A methionine on one of the target's helices is the landmark of this site, with binder leucine and isoleucine side chains gathered against it. Nearby, a target strand pairs with the binder's first strand through backbone hydrogen bonds. The target is a thioesterase domain-containing protein from Gammaproteobacteria, and the design is a 63-residue minibinder.

Target sequence: MKELSVYPVVLKQTVAWGDMDAFGHVNNVQYYRYIESARIAYLMALNIFDQDILTVVASSQCKYLSPVFYPDVLHIGARIEELRNSAFRMHYVLWSETQNQVVATGEAVMVCVDKLTSKKLNIPDTIRQKIIQLEQNVDHSLISH

Starting binder sequence: GYQYDVGIWRAPNGYEALAIVQREEDGELHRIILKDIEGKTPEEVDEKASAKARALIARLEAQ

Computed backbone of the complex, before any changes:
């Protein structure tokens, strides 16, 4: 899975029989649920939920490259591409064990808000440094190319 | 029933992992996160996370 080597967090996601639609492949809406799980794993790696902040999805997109079928296991890489003051943009790669290839990619913009006031909040410096370190662990730099 | 997924990342002294244990029941998603799982290799943390998830699922299904 060389495509995942530059993604600091990888979720191993089992495809359930119930994830398929009436046409026998994974429903497009289900890809967003898989991406959500990978995002949770990334955010848990940062301990961001120990803070009084929430992350809100401002936008999300998915590119479907090959249909996914039960049974399968997806390896979902999650990384941050761009780090702003109160927001960050994530990229995802979904790699299928049965197909031995990337089957989908995703992107999402997340905004940090105060849990109590719902106002936009700057990413805490401690969380910002954890993000930079996590991405550097796979030779992915947010500061330079 | 319950299913689980494992997330893995590099940490200063090896690898860390979590397991996401979840079930959808009547349109509601029931999720439990098992965290603070550490090991020296990705394979080690995967097995530790998986074992913890299977043990939790066994307890939940015995109710």
């Amino acid at each position: 899975m060389k495509e995942l080597s530059v993604y600091p967090v990888v979720l191993k996601q089992t495809v359930a029989w119930g994830d398929m639609d009436a046409f026998g492949h994974v429903n497009n809406v289900q890809y967003y649920r898989y991406i959500e799980s990978a995002r949770i794993a990334y955010l848990m790696a940062l301990n961001i939920f120990d803070q009084d902040i929430l992350t809100v999805v401002a936008s999300s997109q998915c590119k479907y490259l090959s249909p996914v079928f039960y049974p399968d296991v997806l390896h979902i890489g999650a990384r941050i591409e761009e780090l702003r003051n109160s927001a960050f943009r994530m990229h995802y790669v979904l790699w299928s064990e049965t197909q031995n290839q990337v089957v989908a990619t995703g992107e999402a913009v997340m905004v940090c808000v105060d849990k109590l006031t719902s106002k936009k909040l700057n990413i805490p410096d401690t969380i910002r440094q954890k993000i930079i370190q996590l991405e550097q662990n796979v030779d992915h730099s947010l500061i330079s190319h | 029933g319950y299913q689980y997924d494992v997330g893995i990342w590099r940490a200063p002294n090896g690898y860390e992992a979590l397991a996401i244990v979840q079930r959808e029941e009547d349109g509601e998603l029931h999720r439990i996160i098992l965290k603070d799982i550490e090991g020296k290799t990705p394979e080690e943390v995967d097995e530790k996370a998986s074992a913890k998830a299977r043990a939790l699922i066994a307890r939940l299904e015995a109710q």

All structures and changes in binding here are computed predictions, and none has been measured. Each step makes one mutation in the parent sequence, meaning the best binder design up to that point.

## Step 1: Trp9Phe

Trp9, on the binder's first strand, rests against target Val9, Ala45 and Leu134. Modeling suggests that with Trp9Phe the binder loses affinity, so tryptophan stays. The variant has no reliable pose to inspect, but the smaller ring probably cannot span this hydrophobic patch as the indole does.

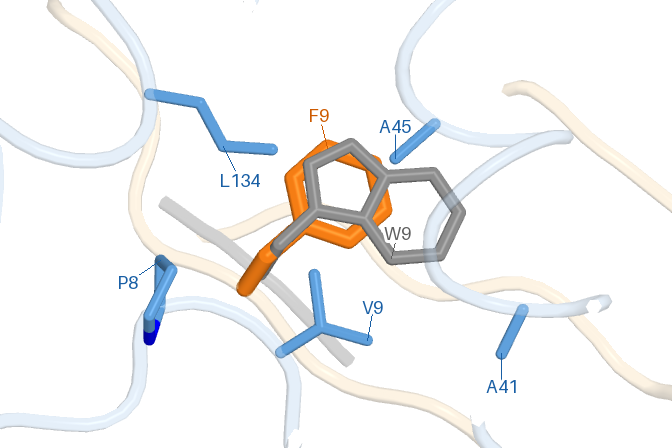
Trp9Phe, with the old side chain in gray, the new one in orange, and target residues including Val9, Ala45 and Leu134 in blue. Here and below, any dashes link polar atoms that lie close in one sampled model; the text counts only contacts that most of the models share.

## Step 2: Gln3Ala

Earlier on the same strand, Gln3 only grazes target Thr14 and Ala16. Set against the parent sequence, the Gln3Ala variant is predicted to be an equivalent binder, and it is not adopted. Alanine makes no lasting contact with the target, which suggests that the glutamine contributes little.

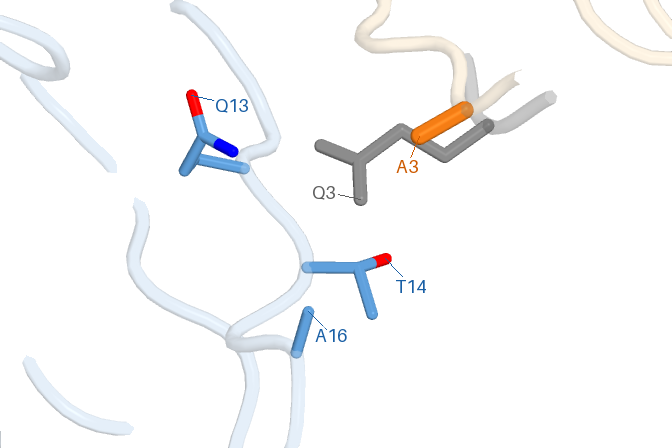
Gln3Ala beside target Gln13, Thr14 and Ala16.

## Step 3: Glu24Arg

This mutation reverses the charge of Glu24, a residue on the binder's second strand that forms a salt bridge with target Arg33. Predicted binding is essentially unaffected, and the parent sequence keeps glutamate. The arginine lies against target Ala16 and pairs with Asp19. With both charges available on the target here, one salt bridge seems to substitute for the other.

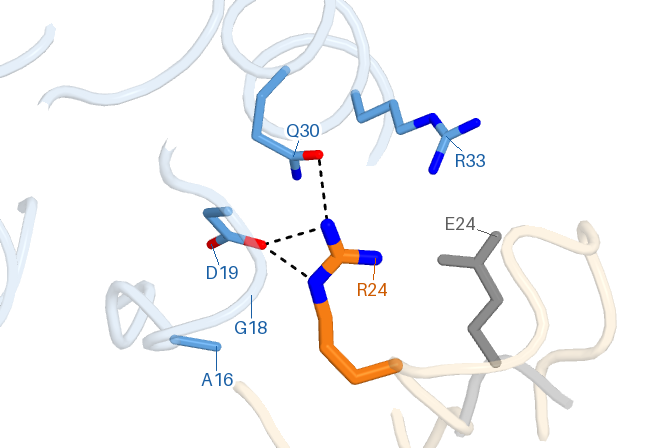
Glu24Arg with target Ala16, Asp19 and Arg33.

## Step 4: Val6Trp

Binder Val6 takes part in the strand pairing, its backbone hydrogen bonded to that of target Lys12. For the Val6Trp variant, the computed strength of binding shrinks sharply, and valine stays. No dependable pose emerges. Although the hydrogen bond needs no particular side chain, a bulky indole may disturb the strand geometry that supports it.

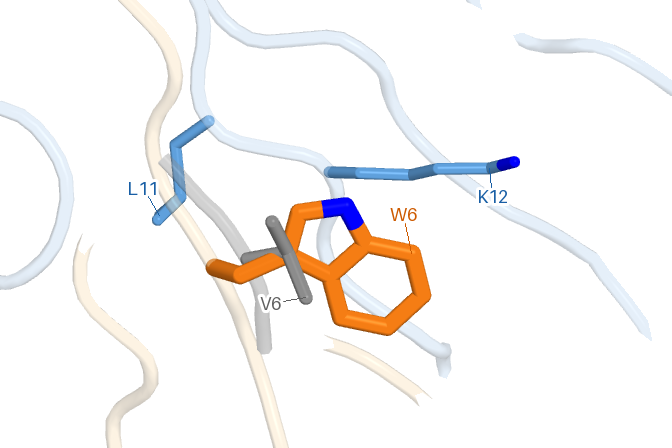
Val6Trp near target Leu11 and Lys12.

## Step 5: Gly7Ser

Next along the binder strand, Gly7 makes only faint contact with target Val10, Leu11 and Ala41. Modeling suggests that Gly7Ser costs a great deal of affinity, so it is dropped. The variant cannot be placed on the target with confidence. One plausible cause is that the hydroxyl gives up water to enter a nonpolar space with no hydrogen bond partner.

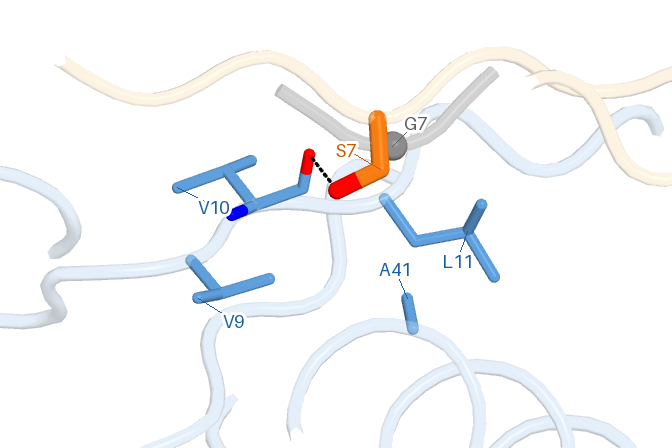
Gly7Ser among target Val9, Val10, Leu11 and Ala41.

## Step 6: Gly7Trp

The same glycine, lightly brushing target Val10, Leu11 and Ala41, now becomes tryptophan. The Gly7Trp variant is predicted to be a far weaker binder than the parent sequence and is discarded. Again the pose is uncertain. There is probably too little room between the target's strand and helix for so large a ring.

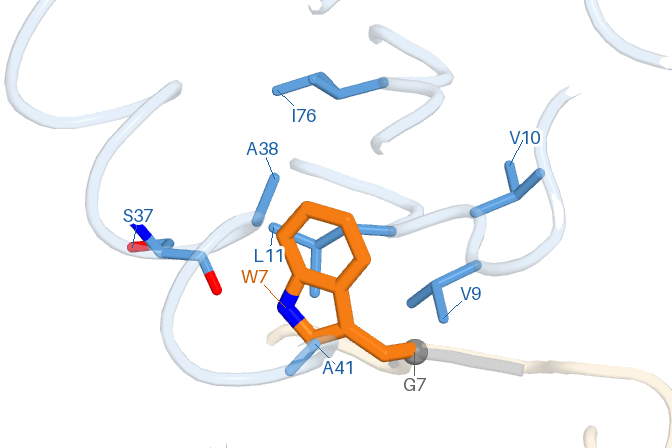
Gly7Trp laid onto the earlier design's pose, with target residues including Leu11, Ser37, Ala38, Ala41 and Ile76.

## Step 7: Gly7Ala

Gly7Ala adds a methyl group where the glycine skims target Val10, Leu11 and Ala41. Predicted binding improves, and this variant becomes the parent sequence. Ala7 packs against target Leu11. Together with serine and tryptophan, this points to a small nonpolar gap that accepts a methyl but neither a hydroxyl nor a large ring. Alanine may also steady the strand, being less flexible than glycine.

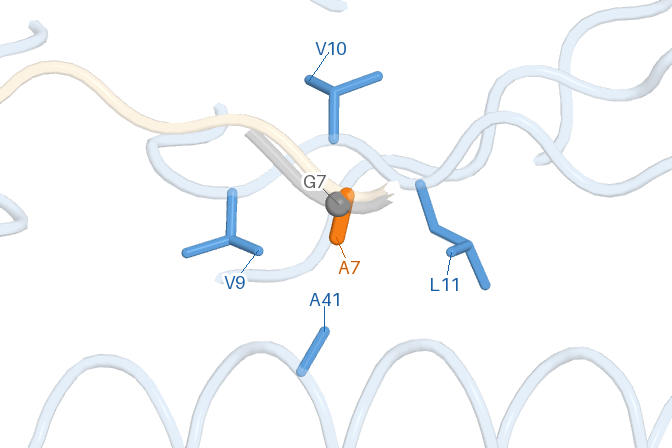
Gly7Ala facing target Val9, Val10, Leu11 and Ala41.

## Step 8: Asp5Leu

Asp5, on the binder's first strand, touches target Gln13 and hydrogen bonds both to it and to the backbone of Thr14. For the Asp5Leu variant, the predicted strength of binding grows greatly, so Leu5 joins Ala7 in the parent sequence.

Leucine gives up those hydrogen bonds and settles against target Leu11 and Gln13. Elsewhere, binder Lys35 gains contact with target Met44, while binder Ile20 eases away from target Ser37. Covering Leu11 with a nonpolar group is probably worth more than hydrogen bonds that require a carboxylate to shed water.

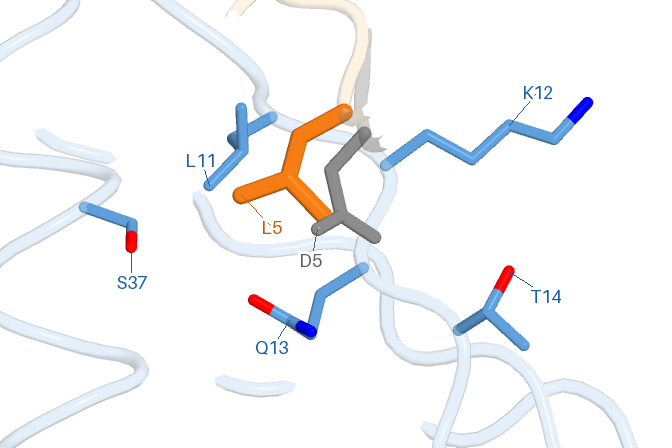
Asp5Leu with target Leu11, Gln13, Thr14 and Ser37.

## Step 9: Ala7Gly

With Leu5 in place, Ala7Gly removes the methyl that meets target Leu11. Modeling suggests that the binder loses affinity, so alanine stays. Glycine scarcely reaches target Val10 and Leu11, and a hydrogen bond from binder Lys35 to target Asn47 also disappears. The methyl appears to matter even when Leu5 covers the same target leucine.

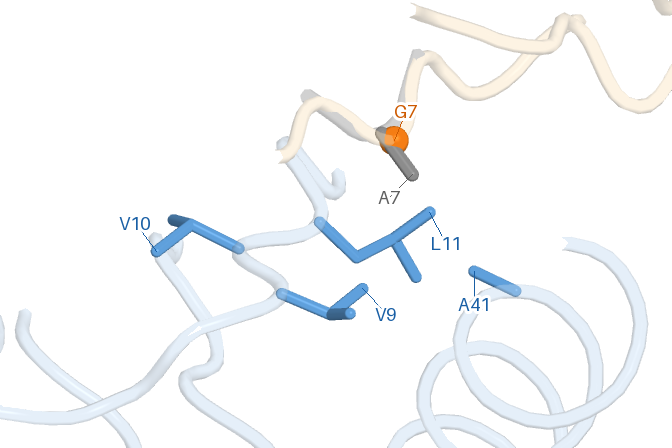
Ala7Gly opposite target Val9, Val10, Leu11 and Ala41.

## Step 10: Ile20Val

Ile20, on the binder's second strand, now has only glancing contact with target Ser37 and Ile40. Set against the parent sequence, the Ile20Val variant is a much weaker binder in the prediction, and it is rejected.

Valine holds no steady contact with the target. Binder Arg31 also loses its packing against target Ile40, although binder Arg10 gains a backbone hydrogen bond with target Asn137. These shifts hardly explain so large a loss. Perhaps isoleucine's extra carbon supports neighboring interface side chains.

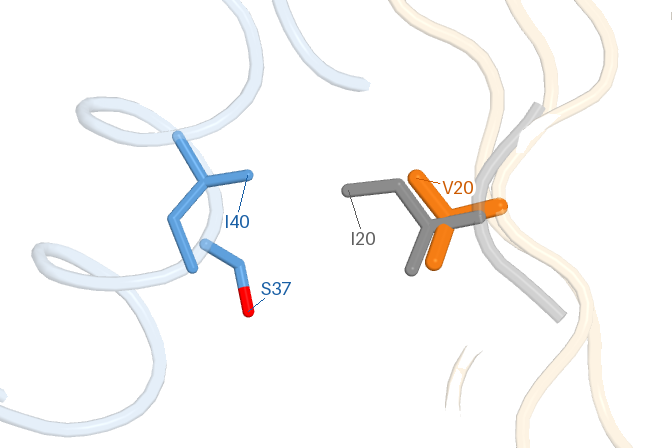
Ile20Val near target Ser37 and Ile40.

## Step 11: His30Gln

His30 sits on the binder's third strand and has no persistent contact with the target. With His30Gln, computed binding is about the same, and the parent sequence stands. Glutamine does not engage the target either, so this position probably lies outside the interface.

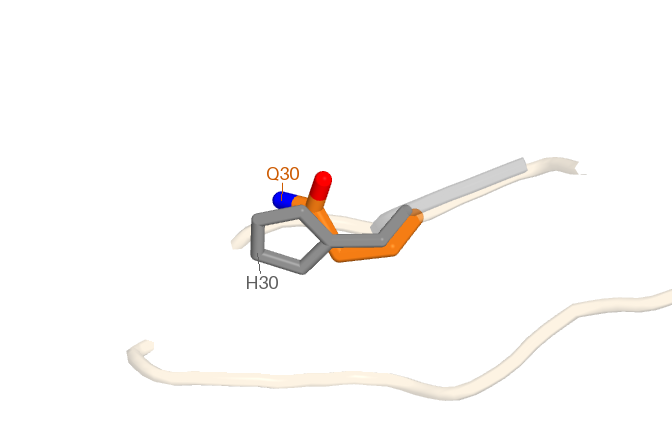
His30Gln, with no target residue close enough to be drawn.

## Step 12: Leu5Gln

Binder Leu5 lies against target Leu11 and Gln13, and Leu5Gln puts a neutral polar side chain there. The expected strength of binding shrinks, so leucine is retained. Glutamine touches the same target residues, which suggests that the difference is chemical: an amide is a poorer partner for Leu11 than a hydrocarbon is.

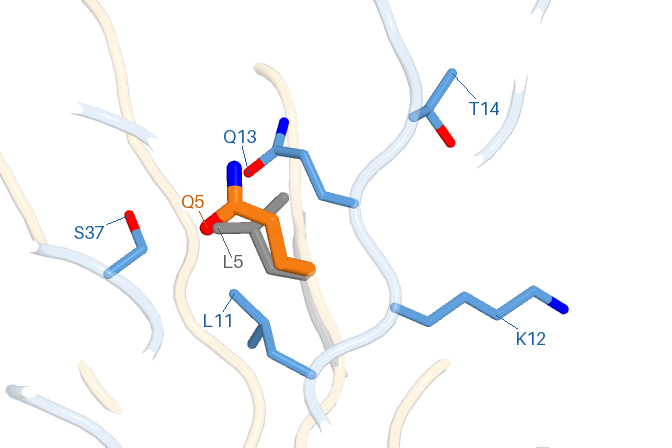
Leu5Gln alongside target Leu11, Lys12, Gln13 and Thr14.

## Step 13: Leu5Glu

Leu5Glu places a negative charge at the same contact with target Leu11 and Gln13. Modeling suggests a large loss of affinity, and leucine again stays. Glutamate keeps that packing and adds a hydrogen bond to Gln13, while binder Ile20 regains its packing against target Ser37. Since aspartate and glutamate both trail leucine badly, and glutamine less so, the likely penalty is partial burial of a charge.

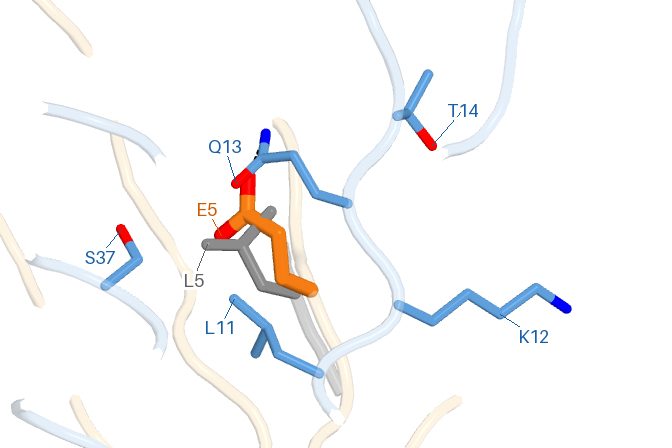
Leu5Glu with target Leu11, Gln13, Thr14 and Ser37.

## Step 14: Lys35Arg

From a binder loop, Lys35 leans on target Met44 and hydrogen bonds to Asn47. For the Lys35Arg variant, the predicted strength of binding persists at about the same level, and lysine is kept. Arginine preserves those contacts and adds a salt bridge with target Asp50. If that pair is exposed, competition from water could leave it with little net value.

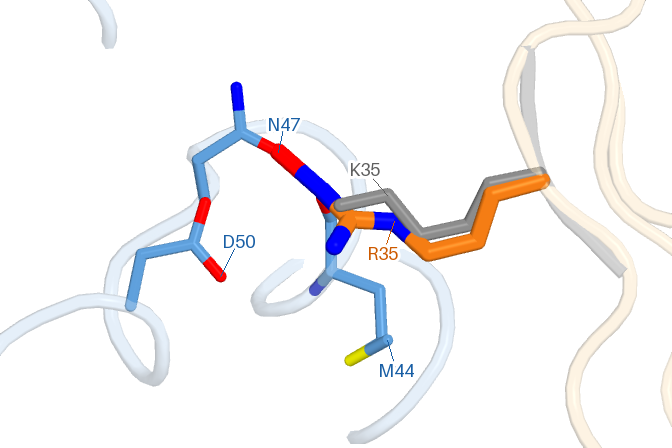
Lys35Arg beside target Met44, Asn47 and Asp50.

## Step 15: Arg31Phe

Arg31, on the binder's third strand, forms a salt bridge with target Glu36 and lies across Ile40. With Arg31Phe, modeled binding suffers, so arginine remains. The ring still meets Ile40 but cannot pair with Glu36. Arginine probably suits this spot because it supplies both a nonpolar stem and a charged tip.

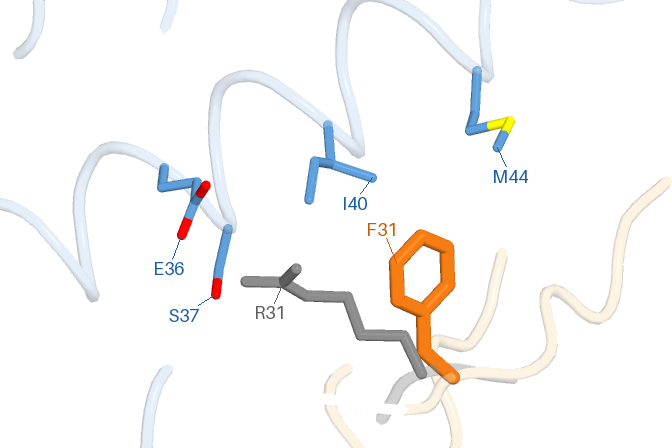
Arg31Phe with target Glu36, Ser37, Ile40 and Met44.

## Step 16: Leu18Met

Leu18, on the binder's second strand, nestles against target Ala41 and Met44. For the Leu18Met variant, computed binding weakens, and the mutation is not kept. Methionine reaches the same residues, so the contacts alone do not explain the result. Its more flexible chain may cost more to hold in place.

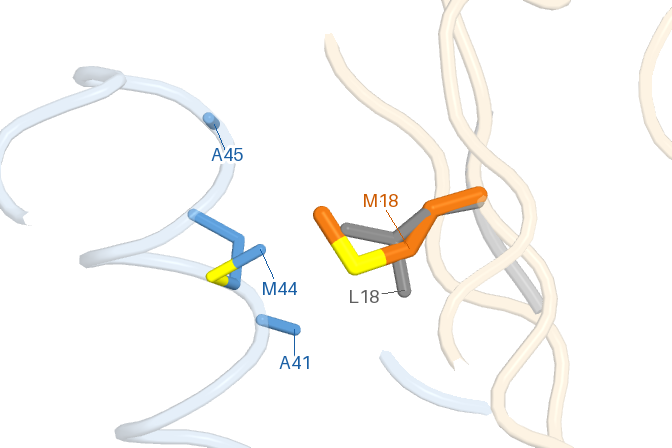
Leu18Met against target Ala41, Met44 and Ala45.

## Step 17: Val6Leu

Val6Leu lengthens the side chain of the binder residue whose backbone pairs with target Lys12. Modeling suggests that affinity falls steeply, so valine stays. The backbone hydrogen bond survives, leaving no obvious cause among the contacts. Both leucine and tryptophan are larger than valine and lack its strand-favoring beta branch, so size or backbone preference may be responsible.

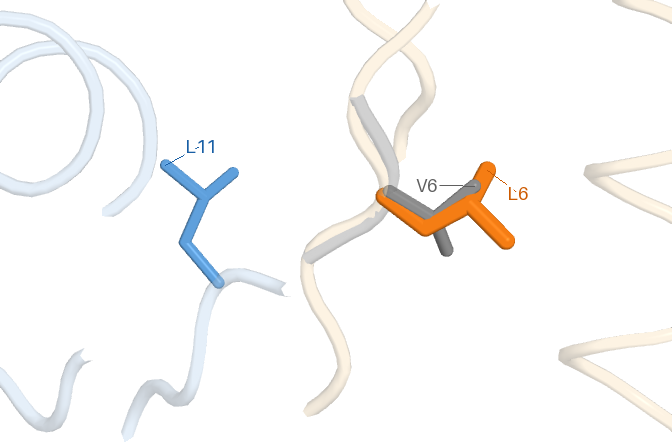
Val6Leu near target Leu11.

## The final design and what the predictions favor

The best design is the one from step 8, which carries Gly7Ala and Asp5Leu. It is predicted to bind far better than the starting design, and its interface is modeled with confidence.

Final binder sequence: GYQYLVAIWRAPNGYEALAIVQREEDGELHRIILKDIEGKTPEEVDEKASAKARALIARLEAQ

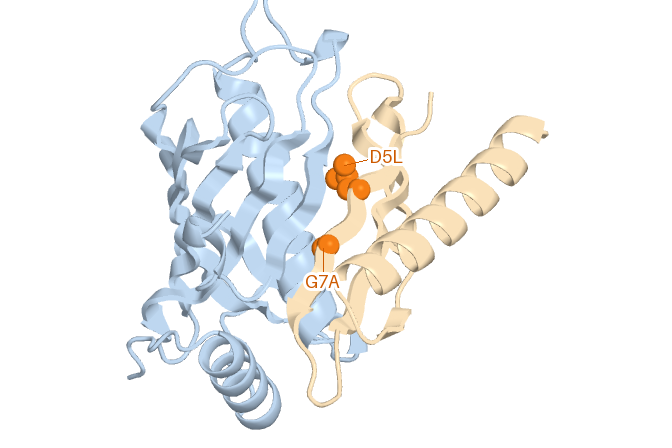
The whole final complex, with the target in pale blue, the binder in pale orange, and the changed side chains Leu5 and Ala7 as orange spheres.

The predictions favor a binder strand that pairs with target Lys12 and Val10 through the backbones of Val6 and Ile8, with well-fitted nonpolar side chains alongside. That means leucine at binder position 5 and alanine at 7 to cover target Leu11, and tryptophan at 9 for the patch of target Val9, Ala45 and Leu134.

Along the target helix, they favor binder Leu18 against Ala41 and Met44, binder Arg31 against Glu36 and Ile40, and isoleucine at position 20 despite its light contact. Binder Ile33 also meets target Met44, and binder Asp46 pairs with target Lys12, though neither is tested. Positions 3, 24, 30 and 35 each tolerate the one substitution tried, without a clear gain.

On the binder, the predictions argue against polar and especially acidic residues at position 5, a hydroxyl or a large ring at 7, larger replacements for Val6, smaller ones for Trp9 or Ile20, methionine at 18, and losing the positive charge at 31.